# A nanobody against a DUF2835 domain-containing protein

The surface covered by the nanobody was a set of strands and a neighbouring loop on a DUF2835 domain-containing protein from Alteromonadales.

Target sequence: MQTEFYINLSYQQMLPYYQGSLQHVEVRDRLGRVLHIHARHFRSYFSPSGIQGLFRIQLSENGEFLSLQRISS

Starting nanobody: QVQLVESGGGLVQAGGSLRLSCAVSGRTSSIVAVGWFRQAPGKEREFVAGISWSGRNTYVADSAKGRFTISRDNAKNSVYLQMDSLKPEDTALYYCAAIKLNGLVQLNRESQYDYWGQGTQVTVSS

Here is the predicted structure of the unmutated complex.
Amino acid sequence: MQTEFYINLSYQQMLPYYQGSLQHVEVRDRLGRVLHIHARHFRSYFSPSGIQGLFRIQLSENGEFLSLQRISS
Amino acid sequence: QVQLVESGGGLVQAGGSLRLSCAVSGRTSSIVAVGWFRQAPGKEREFVAGISWSGRNTYVADSAKGRFTISRDNAKNSVYLQMDSLKPEDTALYYCAAIKLNGLVQLNRESQYDYWGQGTQVTVSS
């Protein structure tokens, strides 16, 4: 199954995830459900501008993370 | 490897209160949520309350709303279930459990809980 969520983190807000002091990004999808995504899955999206975009996540039947893709900025 | 140890159970009169504790040890950095479940004799195990490891999200089962409160101390690897206005139907073996799932977390979904404690008995007399 899949769902989508929006992220808008400034560089300063992103730094704890880059540095490892926060391990999970907690976001709500469009249905208000809570996603816990390990920060390592955002590594390719870290930038000097932080992290922005609409993301699509693929999940198993049990809600486990399968893949993550930015689908728009 | 995560271990959970419940404590604080006991015998209490109806209308009384108990506070259950769940001590979480081991690789706690892998934990994203903790929940309490209970099982009365002859019944299926049921969800009572859950909390995200950050403390930001809680969910309490309808049978416990207004009477039970789940909390976590940020400085401790412990989760608490404050049980007030106890009734005889609250008599059960209470388990704490933890989710390591990376993805969509549903605090009341028993199948998402990877680690389980041994349980602590709560007995509410009339």

Residues are numbered sequentially along each chain, without antibody numbering. Every structure and binding outcome here came from prediction, and none was measured.

At the start, the binder's CDR3 paired backbone to backbone with target V34, H36, G63 and F65. CDR2 made polar contacts with target E26 and R28, while CDR1 rested against target H24 and H36.

## N57F

N57F was predicted to reduce affinity relative to the starting design. The CDR2 asparagine had hydrogen-bonded to target R28, which a phenyl ring cannot do in the same way. The variant had no reliable pose and was dropped.

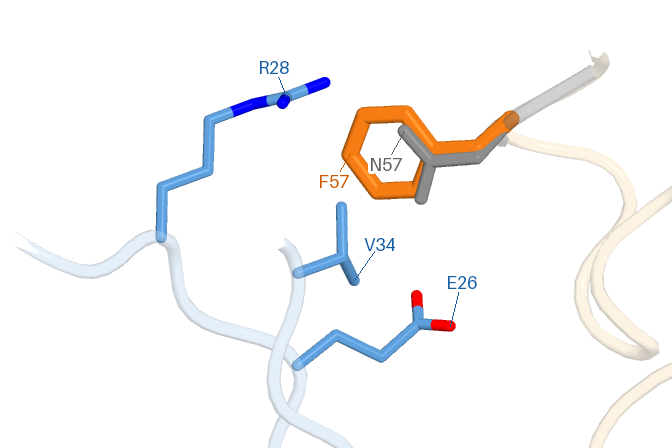
N57F laid onto the earlier pose near target E26, R28 and V34, with the old side chain gray, the new one orange and target residues blue. The close-ups each come from a single predicted structure, whose polar contacts are dashed; the discussion ignores those that don't recur across predictions.

## S54T, G103A and Q106E

Under S54T, G103A and Q106E, predicted binding was far better, and this became the best design so far. Binder T54 kept the hydrogen bond to target E26 and added packing against it. A103 retained its backbone bond to target H36, gained one to G63 and set its methyl against F65. E106 reached target R33, a complementary charge with which glutamine had made no lasting contact.

The pose also shifted. Binder T58 gained a backbone bond to target R28, and N102 bonded to the backbone of target N62, while binder R56 lost its salt bridge to target E26. No single mutation could be credited.

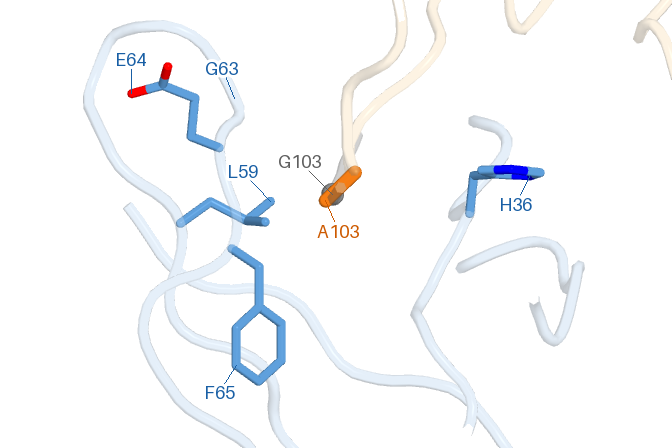
G103A with target H36, L59, G63, E64 and F65.

## T58S

With T58S, the modelled interface was better than that of the best design so far, and serine was kept. Both residues bonded to target R28 through their backbone, so the contacts did not explain why removing this CDR2 methyl helped.

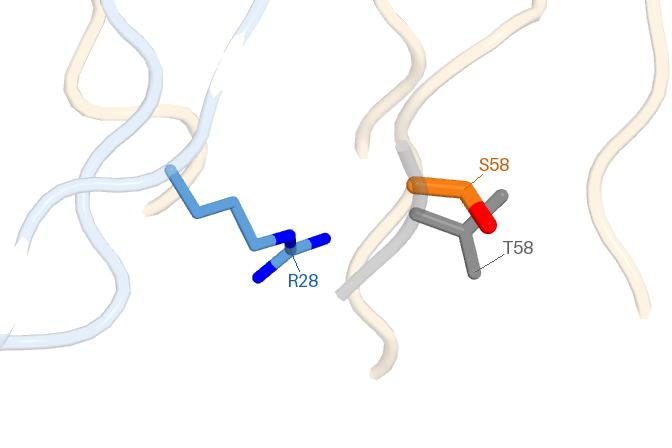
T58S beside target R28.

## N57F on the updated design

N57F was again predicted to weaken binding, and was set aside. Asparagine had by now been hydrogen-bonding to target E26 and R28 and touching V34. The ring lay across all three and V27, but in this setting the packing apparently did not repay the lost bonds.

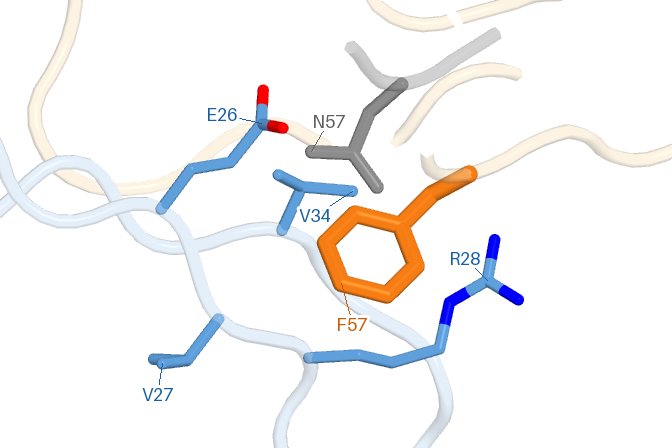
N57F with target E26, V27, R28 and V34.

## R56L

Under R56L, computed binding was essentially unaffected, and the design stayed as it was. The arginine only grazed target Y17, L22, H24 and E26, while leucine packed against E26. With its salt bridge already gone, the arginine probably had little to lose.

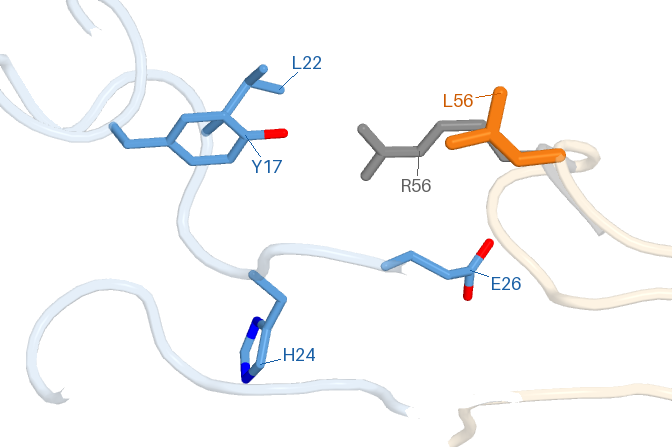
R56L with target Y17, L22, H24 and E26.

## R56N, S58K and V105N

R56N, S58K and V105N gave a predicted interface far worse than the best so far, with no dependable pose. Binder V105 had both paired with and packed on target V34, and asparagine suits a strand less well than valine. That was a plausible cause, though the CDR2 mutations could have contributed.

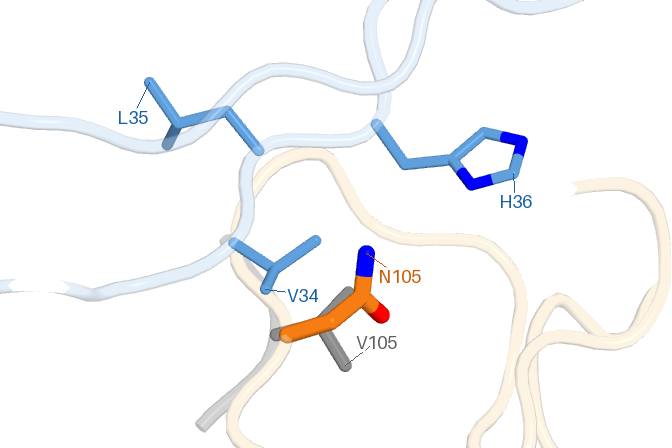
V105N with target V34, L35 and H36.

## S58T, A103V and L107Y

The prediction for S58T, A103V and L107Y was a large loss of affinity. Binder T58 lost the backbone bond to target R28. V103 kept its backbone bonds and extended its packing to target L35 and L59, while binder L104 lost contact with L59. Y107 packed on target V34, which leucine had only brushed. The larger residue at 103 may have displaced its neighbour, but the restored T58 was also suspect.

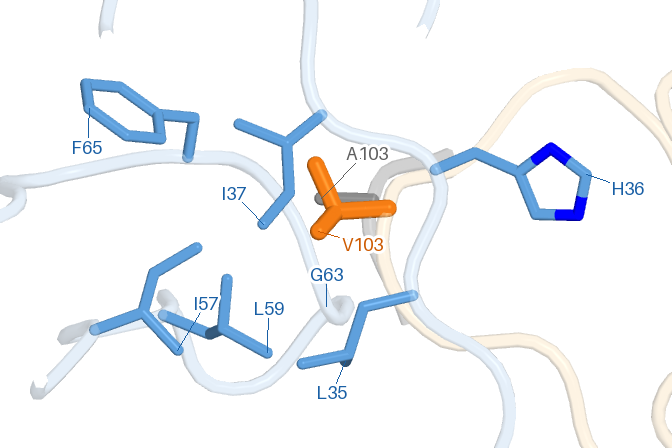
A103V with target L35, H36, I37, I57, L59, G63 and F65.

## L101N

Under L101N, predicted binding was far worse, and no convincing pose emerged. The leucine had hardly touched target H24 and H36, so lost contacts explained little. A nonpolar residue here may help hold CDR3 in shape.

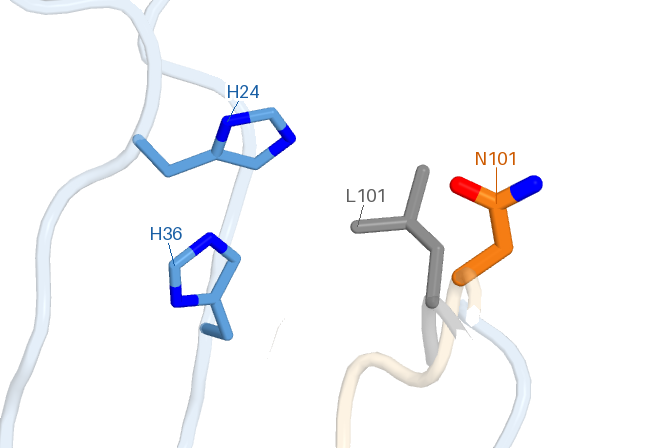
L101N near target H24 and H36.

## R56L, N57F, L101V and Q112S

With R56L, N57F, L101V and Q112S, the computed interface improved on the best design so far, and all four were carried forward. Binder F57 again traded hydrogen bonds for packing across target E26, V27, R28 and V34. L56 only brushed target E26, V101 only brushed target H36, and position 112 had no stable contact before or after.

Alone, N57F had been unfavorable and R56L neutral. The gain therefore seemed to come from the other mutations or from the combination, and the contacts did not say which.

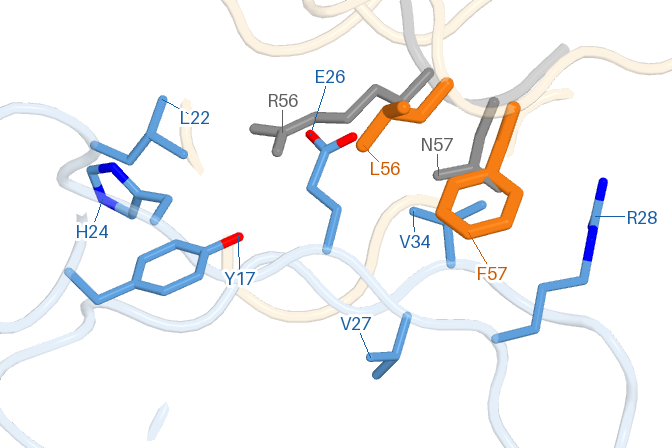
N57F and R56L with target Y17, L22, H24, E26, V27, R28 and V34.

## V105L

V105L was predicted to reduce affinity sharply. Leucine preserved the backbone bond and packing with target V34 and also reached H36, but binder E106 lost target R33. The compact, beta-branched valine probably fitted the paired strand better, despite touching less.

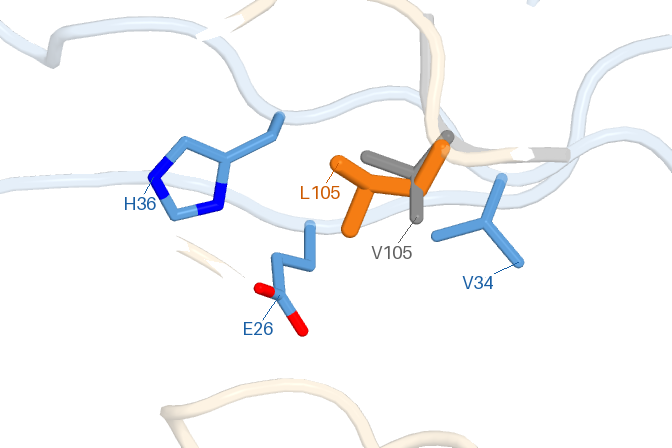
V105L with target E26, V34 and H36.

## S52F, N102D, L104I and V105P

Under S52F, N102D, L104I and V105P, modelled binding was far worse, with no trustworthy pose. Each mutation altered a contact residue. Binder S52 had hydrogen-bonded to target E26, N102 to the backbone of target N62, G63 and E64, and L104 had packed on target R33, L59 and G63. Phenylalanine and aspartate lack the original side-chain donors, and proline lacks the backbone NH used in strand pairing. Any of these could have mattered.

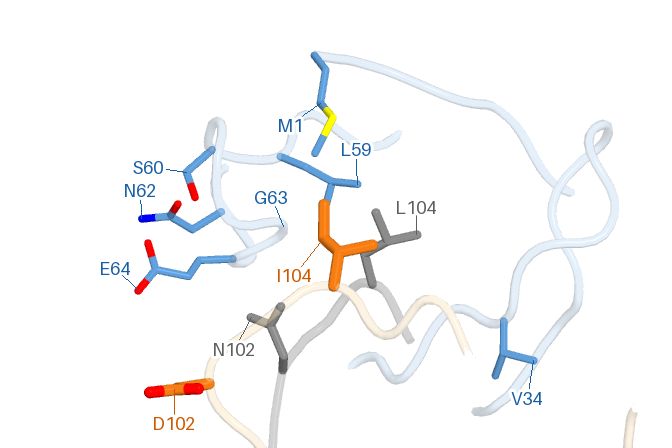
L104I and N102D laid onto the earlier pose, with target M1, V34, L59, S60, N62, G63 and E64.

## L56N, F57K, L104S and V105L

The interface predicted for L56N, F57K, L104S and V105L fell far below the best so far, and its pose was uncertain. Lysine replaced the ring lying on target R28 with a like charge, and serine removed the bulk against target L59. V105L had already been costly alone, so the others' shares were unclear.

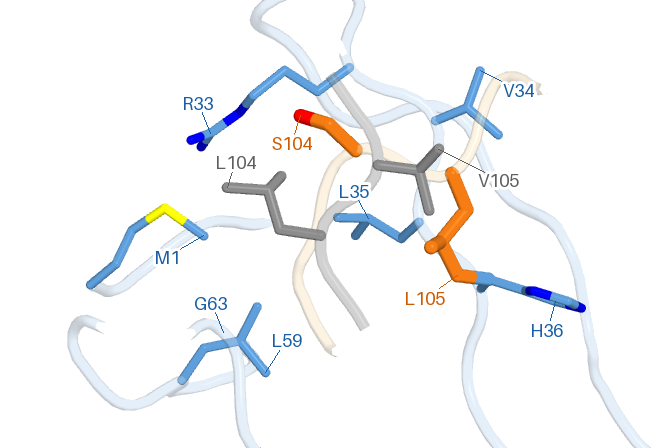
L104S and V105L with target M1, R33, V34, L35, H36, L59 and G63.

## L104F

L104F was computed to be strongly affinity-reducing. Leucine had sat against target R33, L59 and G63 while bonding to the G63 backbone, whereas phenylalanine yielded no reliable pose. The rigid ring was probably too large or the wrong shape for that space.

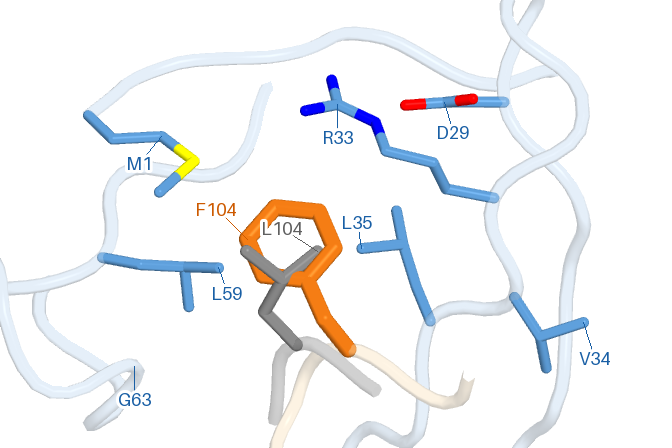
L104F with target M1, D29, R33, V34, L35, L59 and G63.

## A103D

Under A103D, predicted binding was worse. Aspartate kept the backbone bond to target H36, touched E64 and F65, and bonded to the F65 backbone. However, its own backbone bond to target G63 went, as did binder N102's packing there. A charge beside a nonpolar patch and the acidic target E64 likely disturbed the fit.

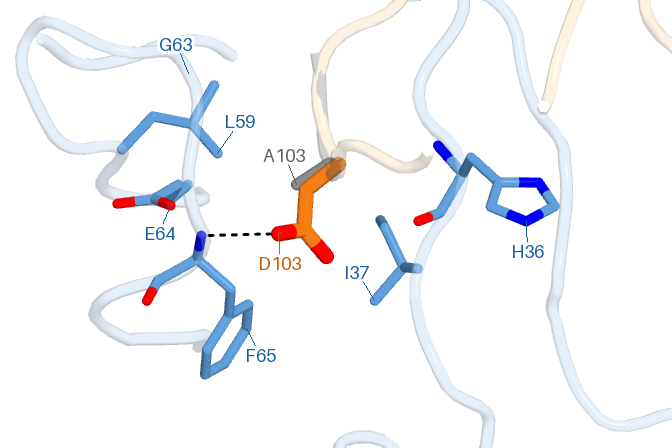
A103D with target H36, I37, L59, G63, E64 and F65.

## L56G, E106T and L107V

L56G, E106T and L107V left the modelled interface far worse than the best so far. Binder T106 no longer held target R33, V107 lost leucine's marginal contact with target V34, and T54 stopped packing on target E26. Losing the acid beside R33 was an attractive explanation, though glycine might also have loosened CDR2.

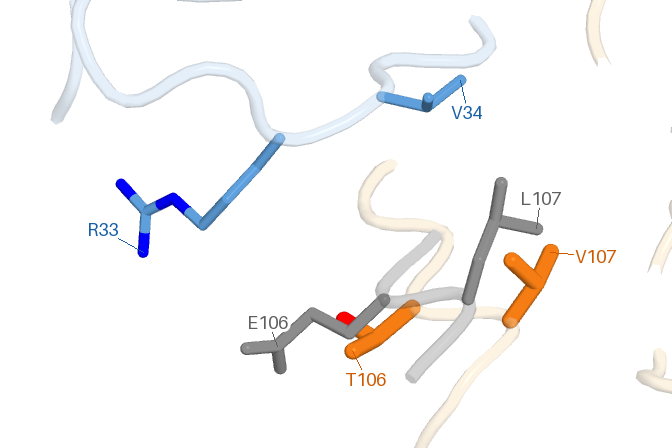
E106T and L107V with target R33 and V34.

## L104S

L104S brought a large predicted drop in affinity and no credible pose. Serine is too small and polar to replace leucine's packing on target R33, L59 and G63. Taken with L104F, this suggested a site that needed nonpolar bulk of a particular size.

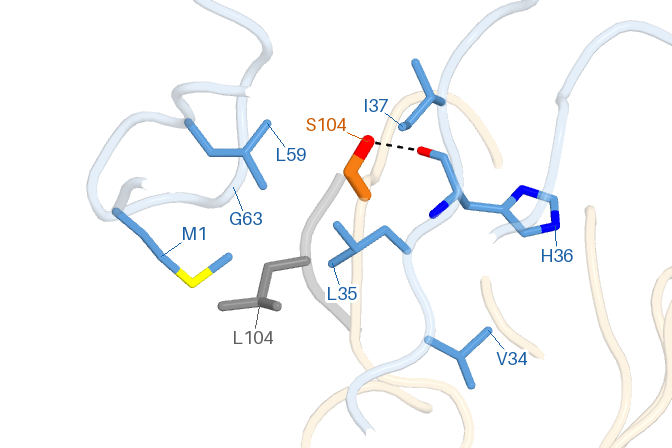
L104S with target M1, V34, L35, H36, I37, L59 and G63.

## V32W, S52K and V101S

Under V32W, S52K and V101S, computed binding was far worse, and the pose was unresolved. Tryptophan may have crowded target H36, where binder V32 had packed. Lysine offered target E26 a favorable charge but was much longer than the serine bonded there. V101S echoed the polar L101N mutation, though its effect was not isolated.

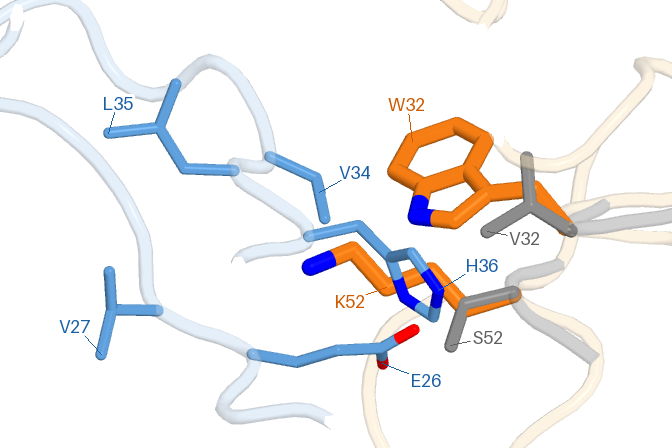
V32W and S52K laid onto the earlier pose, with target E26, V27, V34, L35 and H36.

## V32L, T54S, A103V and L107Y

With V32L, T54S, A103V and L107Y, the predicted interface was far poorer than the best so far and had no dependable pose. T54S removed a methyl beside target E26, and the others added bulk near target H36, F65 and V34. A103V and L107Y had now accompanied a large loss twice, but always together.

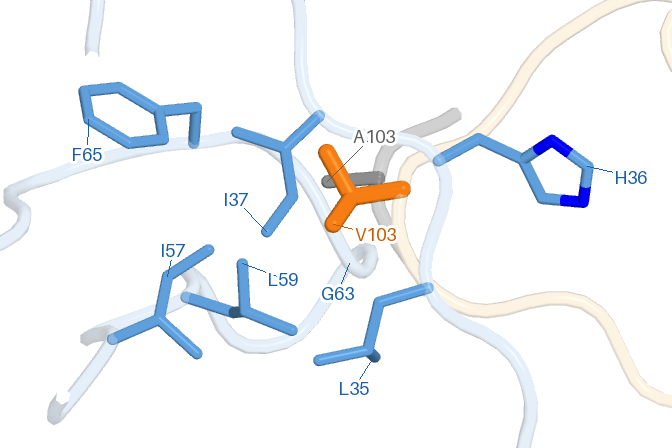
A103V with target L35, H36, I37, I57, L59, G63 and F65.

## L56Y, S58F, A103L and E106D

L56Y, S58F, A103L and E106D were predicted to reduce affinity greatly. Binder Y56 stayed peripheral and D106 still touched target R33, but F58 lost the backbone bond to target R28. L103 reached target I57 and L59, while both it and binder L104 lost their backbone bonds to target G63. Binder N102 also lost its bond to target N62. Extra bulk may have pushed the target loop away, although no mutation was isolated.

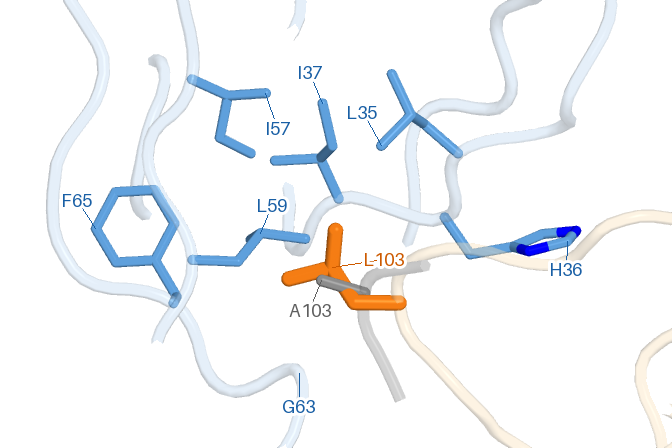
A103L with target L35, H36, I37, I57, L59, G63 and F65.

## What the target favored

The best design overall carried S54T, R56L, N57F, T58S, L101V, G103A, Q106E and Q112S. It was predicted to bind far better than the start, with a confidently modelled interface.

Final nanobody: QVQLVESGGGLVQAGGSLRLSCAVSGRTSSIVAVGWFRQAPGKEREFVAGISWTGLFSYVADSAKGRFTISRDNAKNSVYLQMDSLKPEDTALYYCAAIKVNALVELNRESSYDYWGQGTQVTVSS

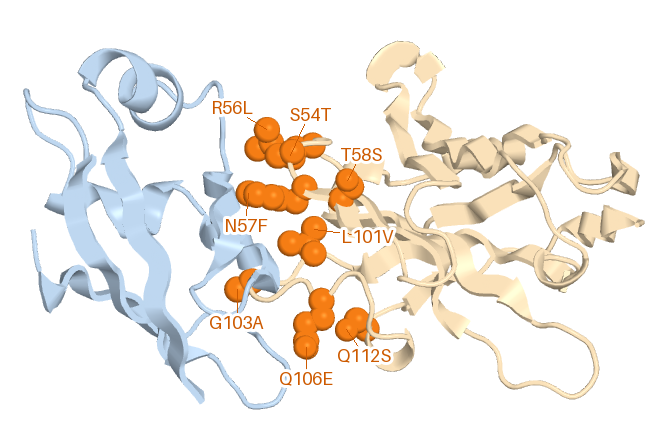
The final complex, with the target pale blue, the binder pale orange and side chains differing from the start as orange spheres.

The predictions favored a CDR3 whose backbone paired with target V34, H36 and G63. Along that stretch they preferred alanine at binder 103 against target F65, leucine at 104 against target L59, and valine at 105 against target V34, with a nonpolar residue at 101. Binder N102 bonding to the target loop, E106 beside target R33 and V32 against target H36 completed that side, though none was tested alone.

In CDR2, the favored design placed small hydroxyl residues at 52 and 54 against target E26, and serine at 58 by target R28. Phenylalanine at 57 was favored only in combination, and 56 accepted arginine or leucine.

The predictions argued against a charge at binder 103, a ring or a small polar residue at 104, leucine at 105 and asparagine at 101. Larger residues at 103 also appeared only in poorer variants. Added packing repeatedly failed to pay when it came at the cost of backbone bonds or a neighbour's contact.